# Fitting a nanobody to a Hymenobacter PH domain-containing protein

The target is a PH domain-containing protein from Hymenobacter, possibly just one domain of it. The binding site is a mostly helical, largely hydrophobic patch, bordered by a short loop and the chain's C-terminal tail.

Target sequence: MSIAHSTSAKQFETTLAALGTEDLGQLAAAAPEKIDGWIELLRGGSGTSYDTLIGDLVALKGYLAGGDAAQISASLQTLAENINALADGANPIFLDSLYKLGQKLSDIARELKQL

Starting nanobody, 125 residues: QVQLQESGGGLVQAGGSLRLSCAASGRTSDITAMGWFRQAPGKEREFVAAIYTALGATKYVDSVKGRFTISRDNSKNTVYLEMNSLKPEDTAVYYCGARVRTYLGPGTTVIEIYWGQGTQVTVSS

All structures and outcomes here are computed predictions, and real binding may differ. Residues are numbered sequentially along each chain, not by an antibody scheme, and mutations are always in the binder.

At the start, the binder's CDR2 loop does much of the touching. Its Y52 lies against target A69, E111, L112 and Q114, its L55 meets target A28 and L64, and its T58 pairs backbone to backbone with target G67 and A69. From CDR3, R99 and R101 form salt bridges with target E111.

## Round 1

Q: What do Y52W, T53L, R99H and R101E do to the starting design?

A: The variant underperforms badly in silico. The model cannot place it with confidence. Both arginines that paired with target E111 are gone, and one is now an acid, so repulsion may contribute.

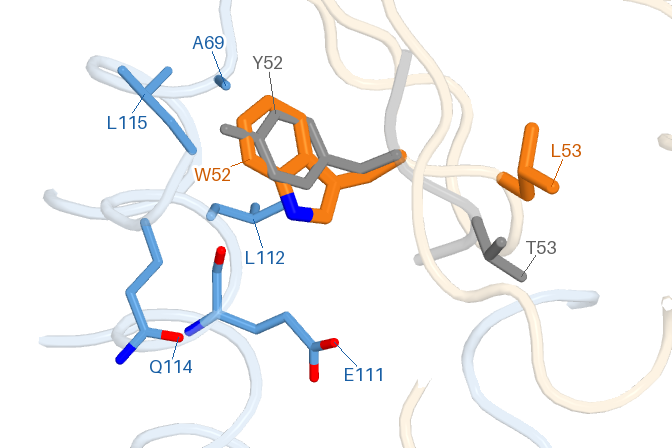
Y52W and T53L overlaid on the earlier pose near target A69, E111 and L112, with old side chains gray, new ones orange and target residues blue. These views use one predicted model apiece and draw its polar contacts as dashes; the discussion ignores those that don't recur across predictions.

## Round 2

Q: How does CDR2 take L55S, G56L, A57G and K59R?

A: This is expected to be a much weaker binder than the start. No reliable pose emerges. Binder L55 covered target A28 and L64, and binder A57 touched target A69 and L112, so trimming both plausibly costs hydrophobic packing.

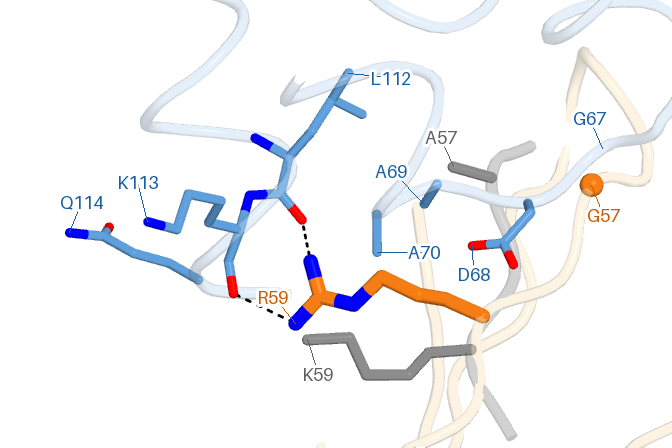
K59R and A57G beside target D68, A69 and L112.

## Round 3

Q: What about Y52V, A54F, K59S and R99N?

A: By the model, binding is far less likely than at the start. The placement is uncertain, but valine probably cannot span the surface that binder Y52 covered, and asparagine lacks the charge for a salt bridge to target E111.

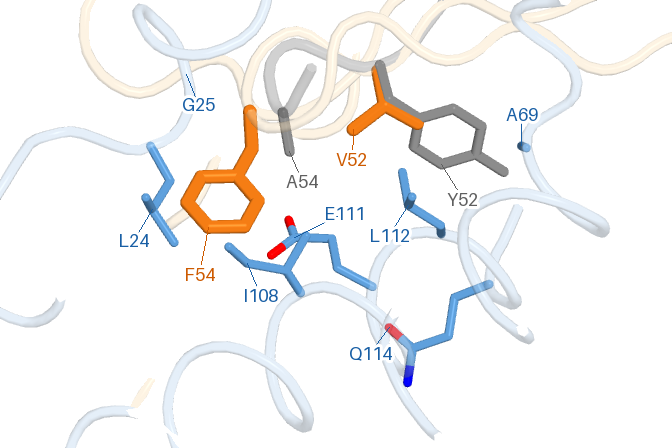
Y52V and A54F on the earlier pose, near target A69, I108 and L112.

## Round 4

Q: What happens with T32H and R99L?

A: The pair heavily underperforms the start in silico. Both original residues contacted target E111, threonine by packing and arginine by charge. Disturbing that area may be the cause, though there is no dependable pose to check.

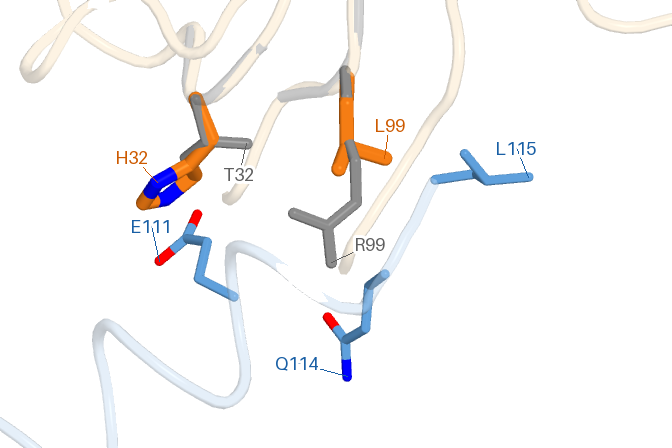
R99L and T32H on the earlier pose, with target E111, Q114 and L115.

## Round 5

Q: How do T32E, Y52V, A57F and T58K fare?

A: The prediction is a far weaker binder than the start. The model settles on no pose. An acid at binder position 32 could repel target E111, and phenylalanine may crowd the space where binder A57 met target A69 and L112.

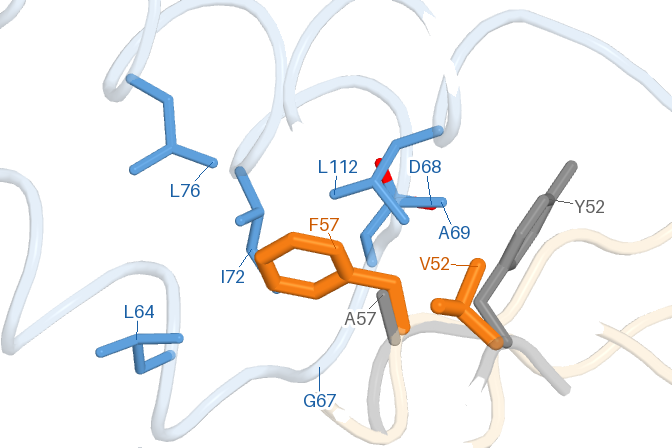
A57F and Y52V on the earlier pose, near target A69, I72 and L112.

## Round 6

Q: What comes of T53E and L55F?

A: The variant outperforms the start in silico and becomes the best design so far, carrying both mutations forward. Where leucine touched target A28 and L64, binder F55 lies against target L64 and I72. Binder F37 and A54 gain packing on target L115 and L112 respectively, while binder K59 and A57 lose theirs with those residues.

The larger ring may fill the hydrophobic patch better. Binder position 53, which only grazed target G25, now puts an acid near target D23, hardly an obvious help. Neither mutation is tested alone.

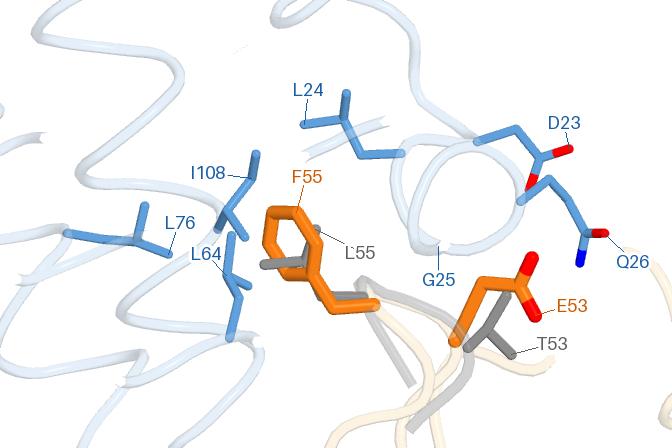
L55F and T53E with target D23, G25 and L64.

## Round 7

Q: Where do E53D, A54F, F55I and R101Y lead?

A: They make binding much less likely, by the model, than for the round 6 design. No trustworthy pose remains. Tyrosine cannot replace binder R101's salt bridge to target E111, and moving the ring from binder position 55 to 54 may misplace its bulk.

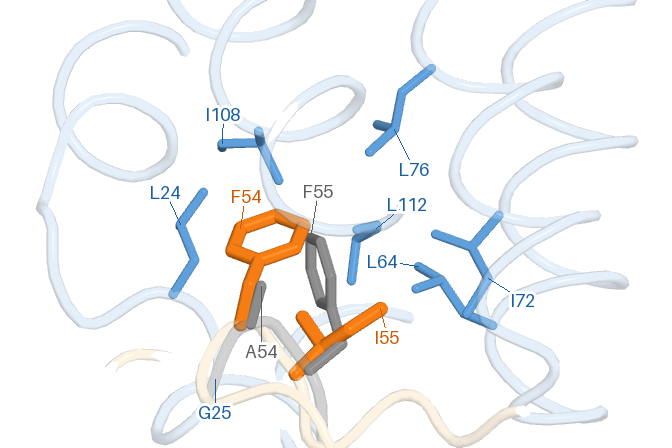
F55I and A54F on the earlier pose, among target L64, I72 and L112.

## Round 8

Q: What is the effect of G35Y and R99S?

A: In silico, the variant falls far behind the best design so far. Its placement is unresolved. Binder G35 just brushed target L115, where tyrosine may not fit, and serine may be too short to keep binder R99's hydrogen bond to target Q114.

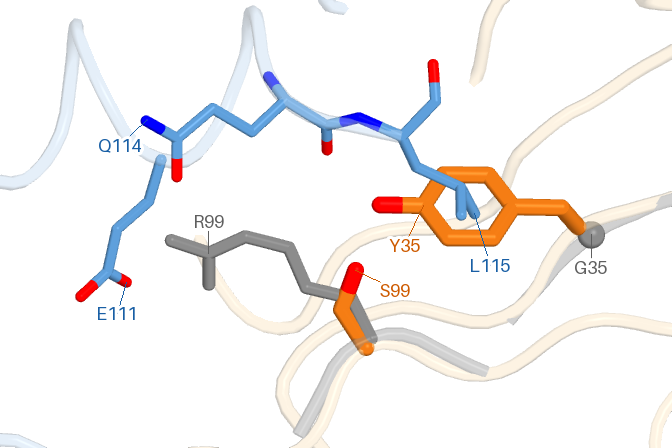
R99S and G35Y on the earlier pose, near target Q114 and L115.

## Round 9

Q: And M34I, E53D, F55S and T58V?

A: A much weaker binder is expected. The model offers no firm pose. A likely cost is trading binder F55, which covered target L64 and I72, for a small polar serine.

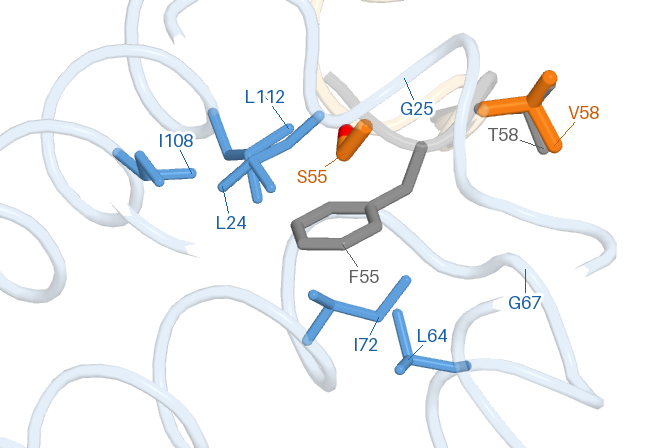
F55S and T58V on the earlier pose, with target L64, G67 and I72.

## Round 10

Q: How does the design respond to Y52H and L104G?

A: It underperforms the best design so far in silico. Binder H52 hydrogen bonds to target E111 and touches E111, L112 and L115, but lacks tyrosine's packing on target A69 and Q114 and its bond to the L112 backbone. Binder F55 also exchanges target I72 for A31. Binder position 104 makes no stable contact before or after, so the contacts cannot explain any part it plays.

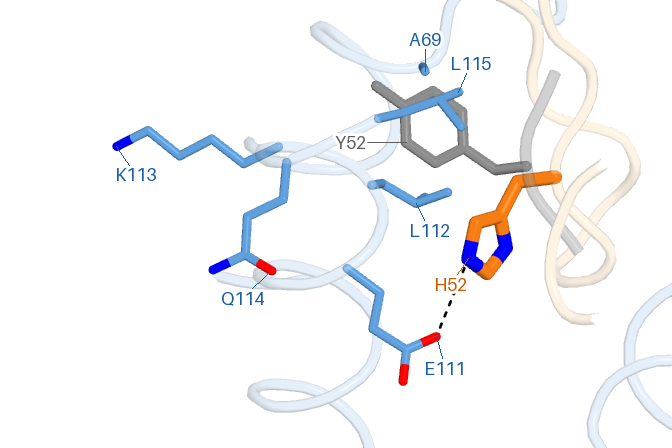
Y52H among target A69, E111, L112 and L115.

## Round 11

Q: What follows from G35S, Y52S, R99T and R101F?

A: By the model, this variant is far less likely to bind. It docks differently: binder S35 and T99 meet target I93, binder S52 meets target P92, and binder F101 lies on target S97, K100 and L101. Removing the tyrosine and both arginines probably releases the hold around target E111 and Q114, and the new contacts do not compensate.

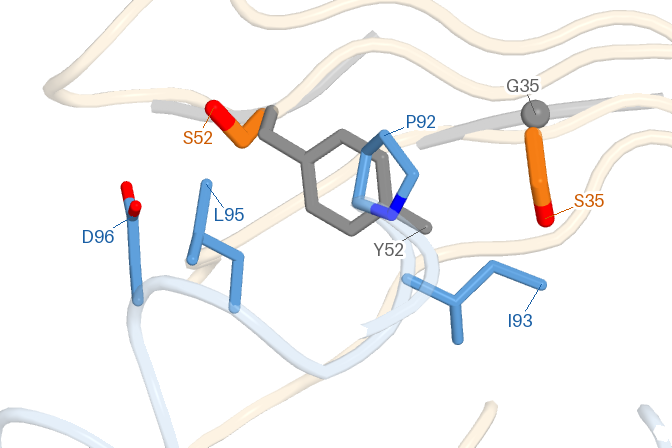
Y52S and G35S near target P92 and I93, with the old binder overlaid on the new pose.

## Round 12

Q: What do A33N, F55L, A57T and R99G bring?

A: The variant underperforms by a wide margin in silico. It has no convincing pose. Leucine at binder position 55 was compatible with the starting pose, so suspicion falls more on the rest: larger polar groups replace alanines against target L115 and A69, and glycine removes a side chain that bonded to target Q114.

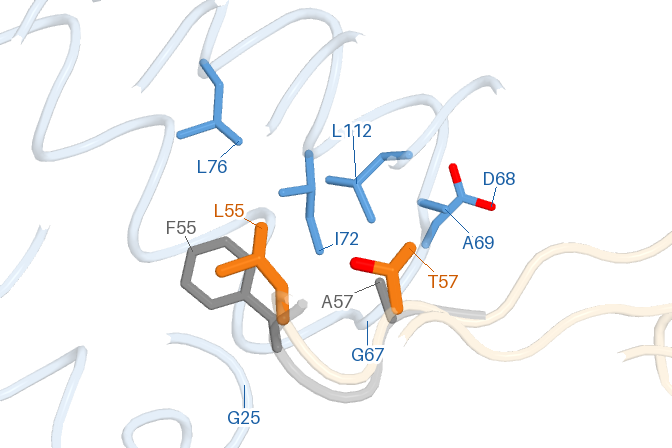
F55L and A57T on the earlier pose, near target A69, I72 and L112.

## Round 13

Q: How do T32S, T58Y, I111T and I113M play out?

A: This is expected to be a stronger binder than the round 6 design, and all four mutations join the best design so far. Binder Y58 keeps threonine's backbone pairing with target G67 and A69, while packing against target G66 and G67 and hydrogen bonding to the G66 backbone.

Binder S32 and T111, at positions that lacked steady contacts, now hydrogen bond to target Q114. Binder M113 rests on target L115, which isoleucine only skimmed. Fuller coverage of the loop and tail may explain the gain, even though binder R99 loses its bond to target Q114 and binder E53 sits near the like-charged target E111.

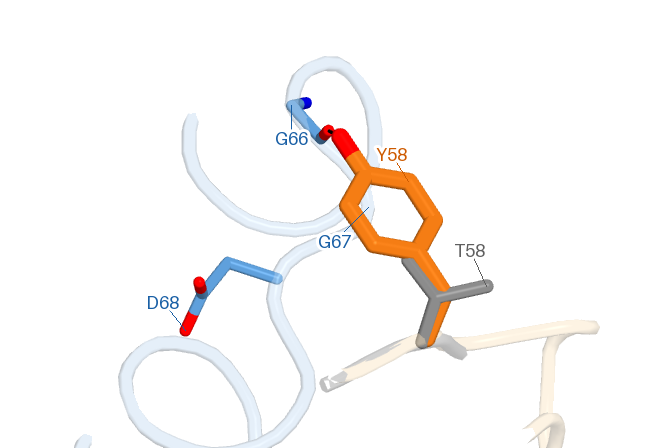
T58Y beside target G66, G67 and D68.

## Round 14

Q: What changes with G35S, Y52L, F55Y and R101K?

A: Binding becomes much less likely, by the model, than for the round 13 design. No clear pose is found. Leucine cannot reproduce binder Y52's hydrogen bonds to the backbone of target L112 and Q114, and lysine, though still positive, may reach target E111 less well than arginine.

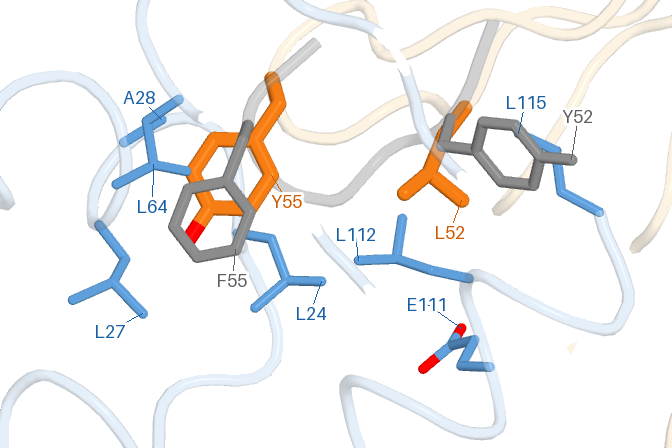
F55Y and Y52L with target A28, L64, E111 and L112.

## Round 15

Q: How about S32R, G35Q, F55Y and Y58Q?

A: The model expects a far weaker binder. It cannot position the variant reliably. F55Y would bring a hydroxyl toward the nonpolar target A28, L64 and I72, while Y58Q removes the ring beside target G66 and G67. Either could contribute.

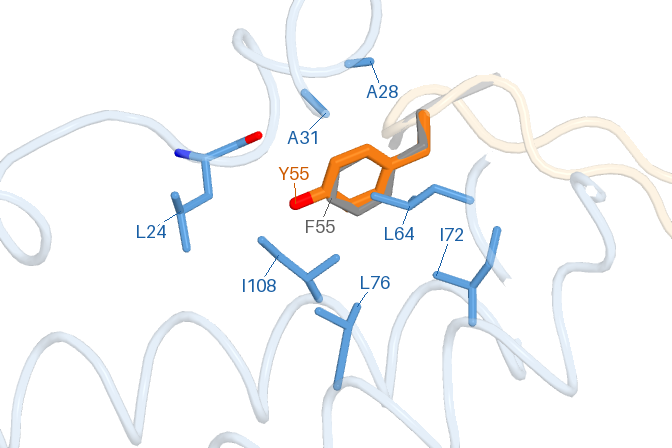
F55Y on the earlier pose, among target A28, L64 and I72.

## Round 16

Q: What results from S32F, A54I, R99L and R101P?

A: The variant greatly underperforms the best design so far in silico. The pose shifts, with binder F32 touching target E111, binder I54 adding target I108, and binder L99 still on target Q114 and L115. However, the salt bridge from binder position 101 and the hydrogen bond from position 32 disappear, and binder A33, F47 and A50 leave target L115. Extra hydrophobic bulk seems a poor exchange for these.

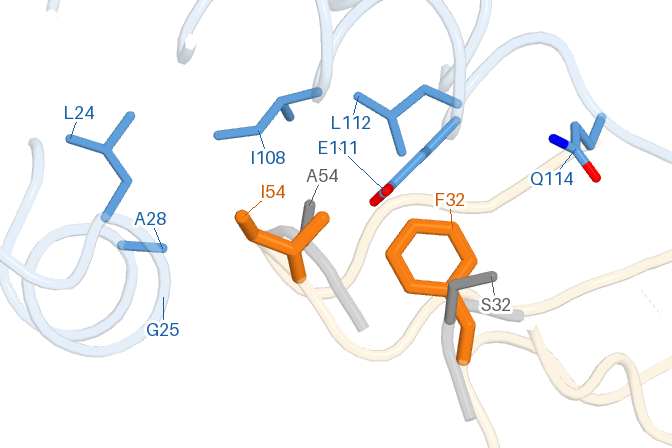
A54I and S32F near target I108, E111 and L112.

## Round 17

Q: What do A50V, G56E, Y58W and R99S do?

A: They leave the design far less likely to bind, by the model. The pose is uncertain. Binder A50 and R99 both touched target L115, so enlarging one and shortening the other may spoil that fit. Tryptophan may also suit the target's G66 and G67 less well than tyrosine.

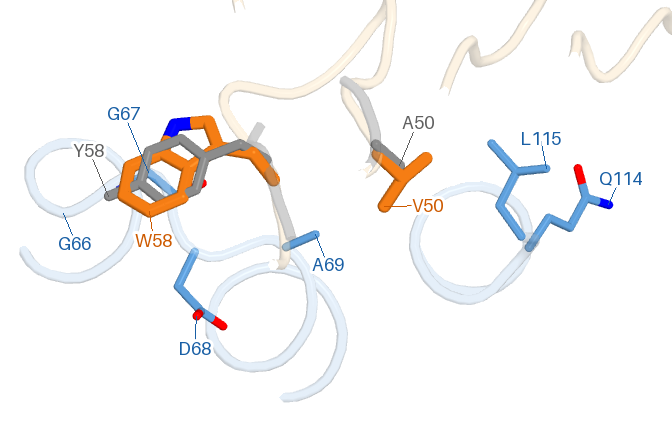
Y58W and A50V on the earlier pose, with target G66, G67 and L115.

## The final design

The round 13 design is the overall best, carrying T32S, T53E, L55F, T58Y, I111T and I113M. It far outperforms the start in silico, and the model is moderately confident in its interface.

Final sequence: QVQLQESGGGLVQAGGSLRLSCAASGRTSDISAMGWFRQAPGKEREFVAAIYEAFGAYKYVDSVKGRFTISRDNSKNTVYLEMNSLKPEDTAVYYCGARVRTYLGPGTTVTEMYWGQGTQVTVSS

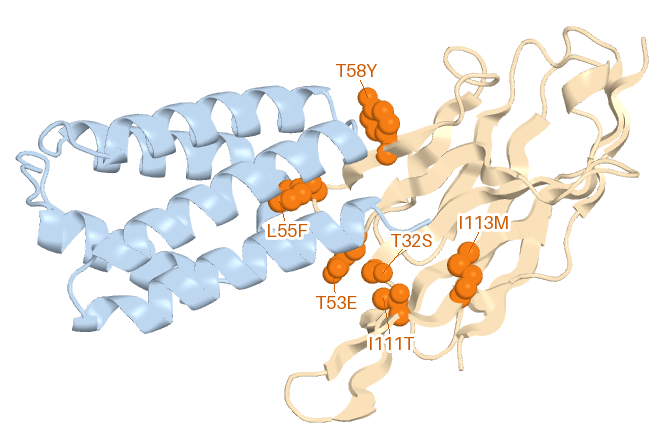
The final complex, with the target pale blue, the binder pale orange and side chains that differ from the start as orange spheres.

## What this target wants

The predictions favor an aromatic CDR2. Binder Y52 packs and hydrogen bonds around target L112 and Q114, binder F55 covers target A28, L64 and I72, and binder Y58 lies along the target loop at G66 and G67 with its backbone pairing intact.

Toward the target's C-terminus, they favor a matched partner for each residue. Target E111 takes a positive charge from binder R101, and target Q114 takes small hydrogen-bonding side chains, binder S32 and T111. Target L115 sits in a hydrophobic cradle of binder A33, F37, F47, A50 and M113, with R99 alongside.

The predictions disfavor replacing binder Y52, R99 or R101, making position 55 polar, or enlarging the small residues at 35, 54 and 57. Every variant with such a change underperforms in silico, but each carries other mutations too, so these are patterns to design by and not proven single-residue effects.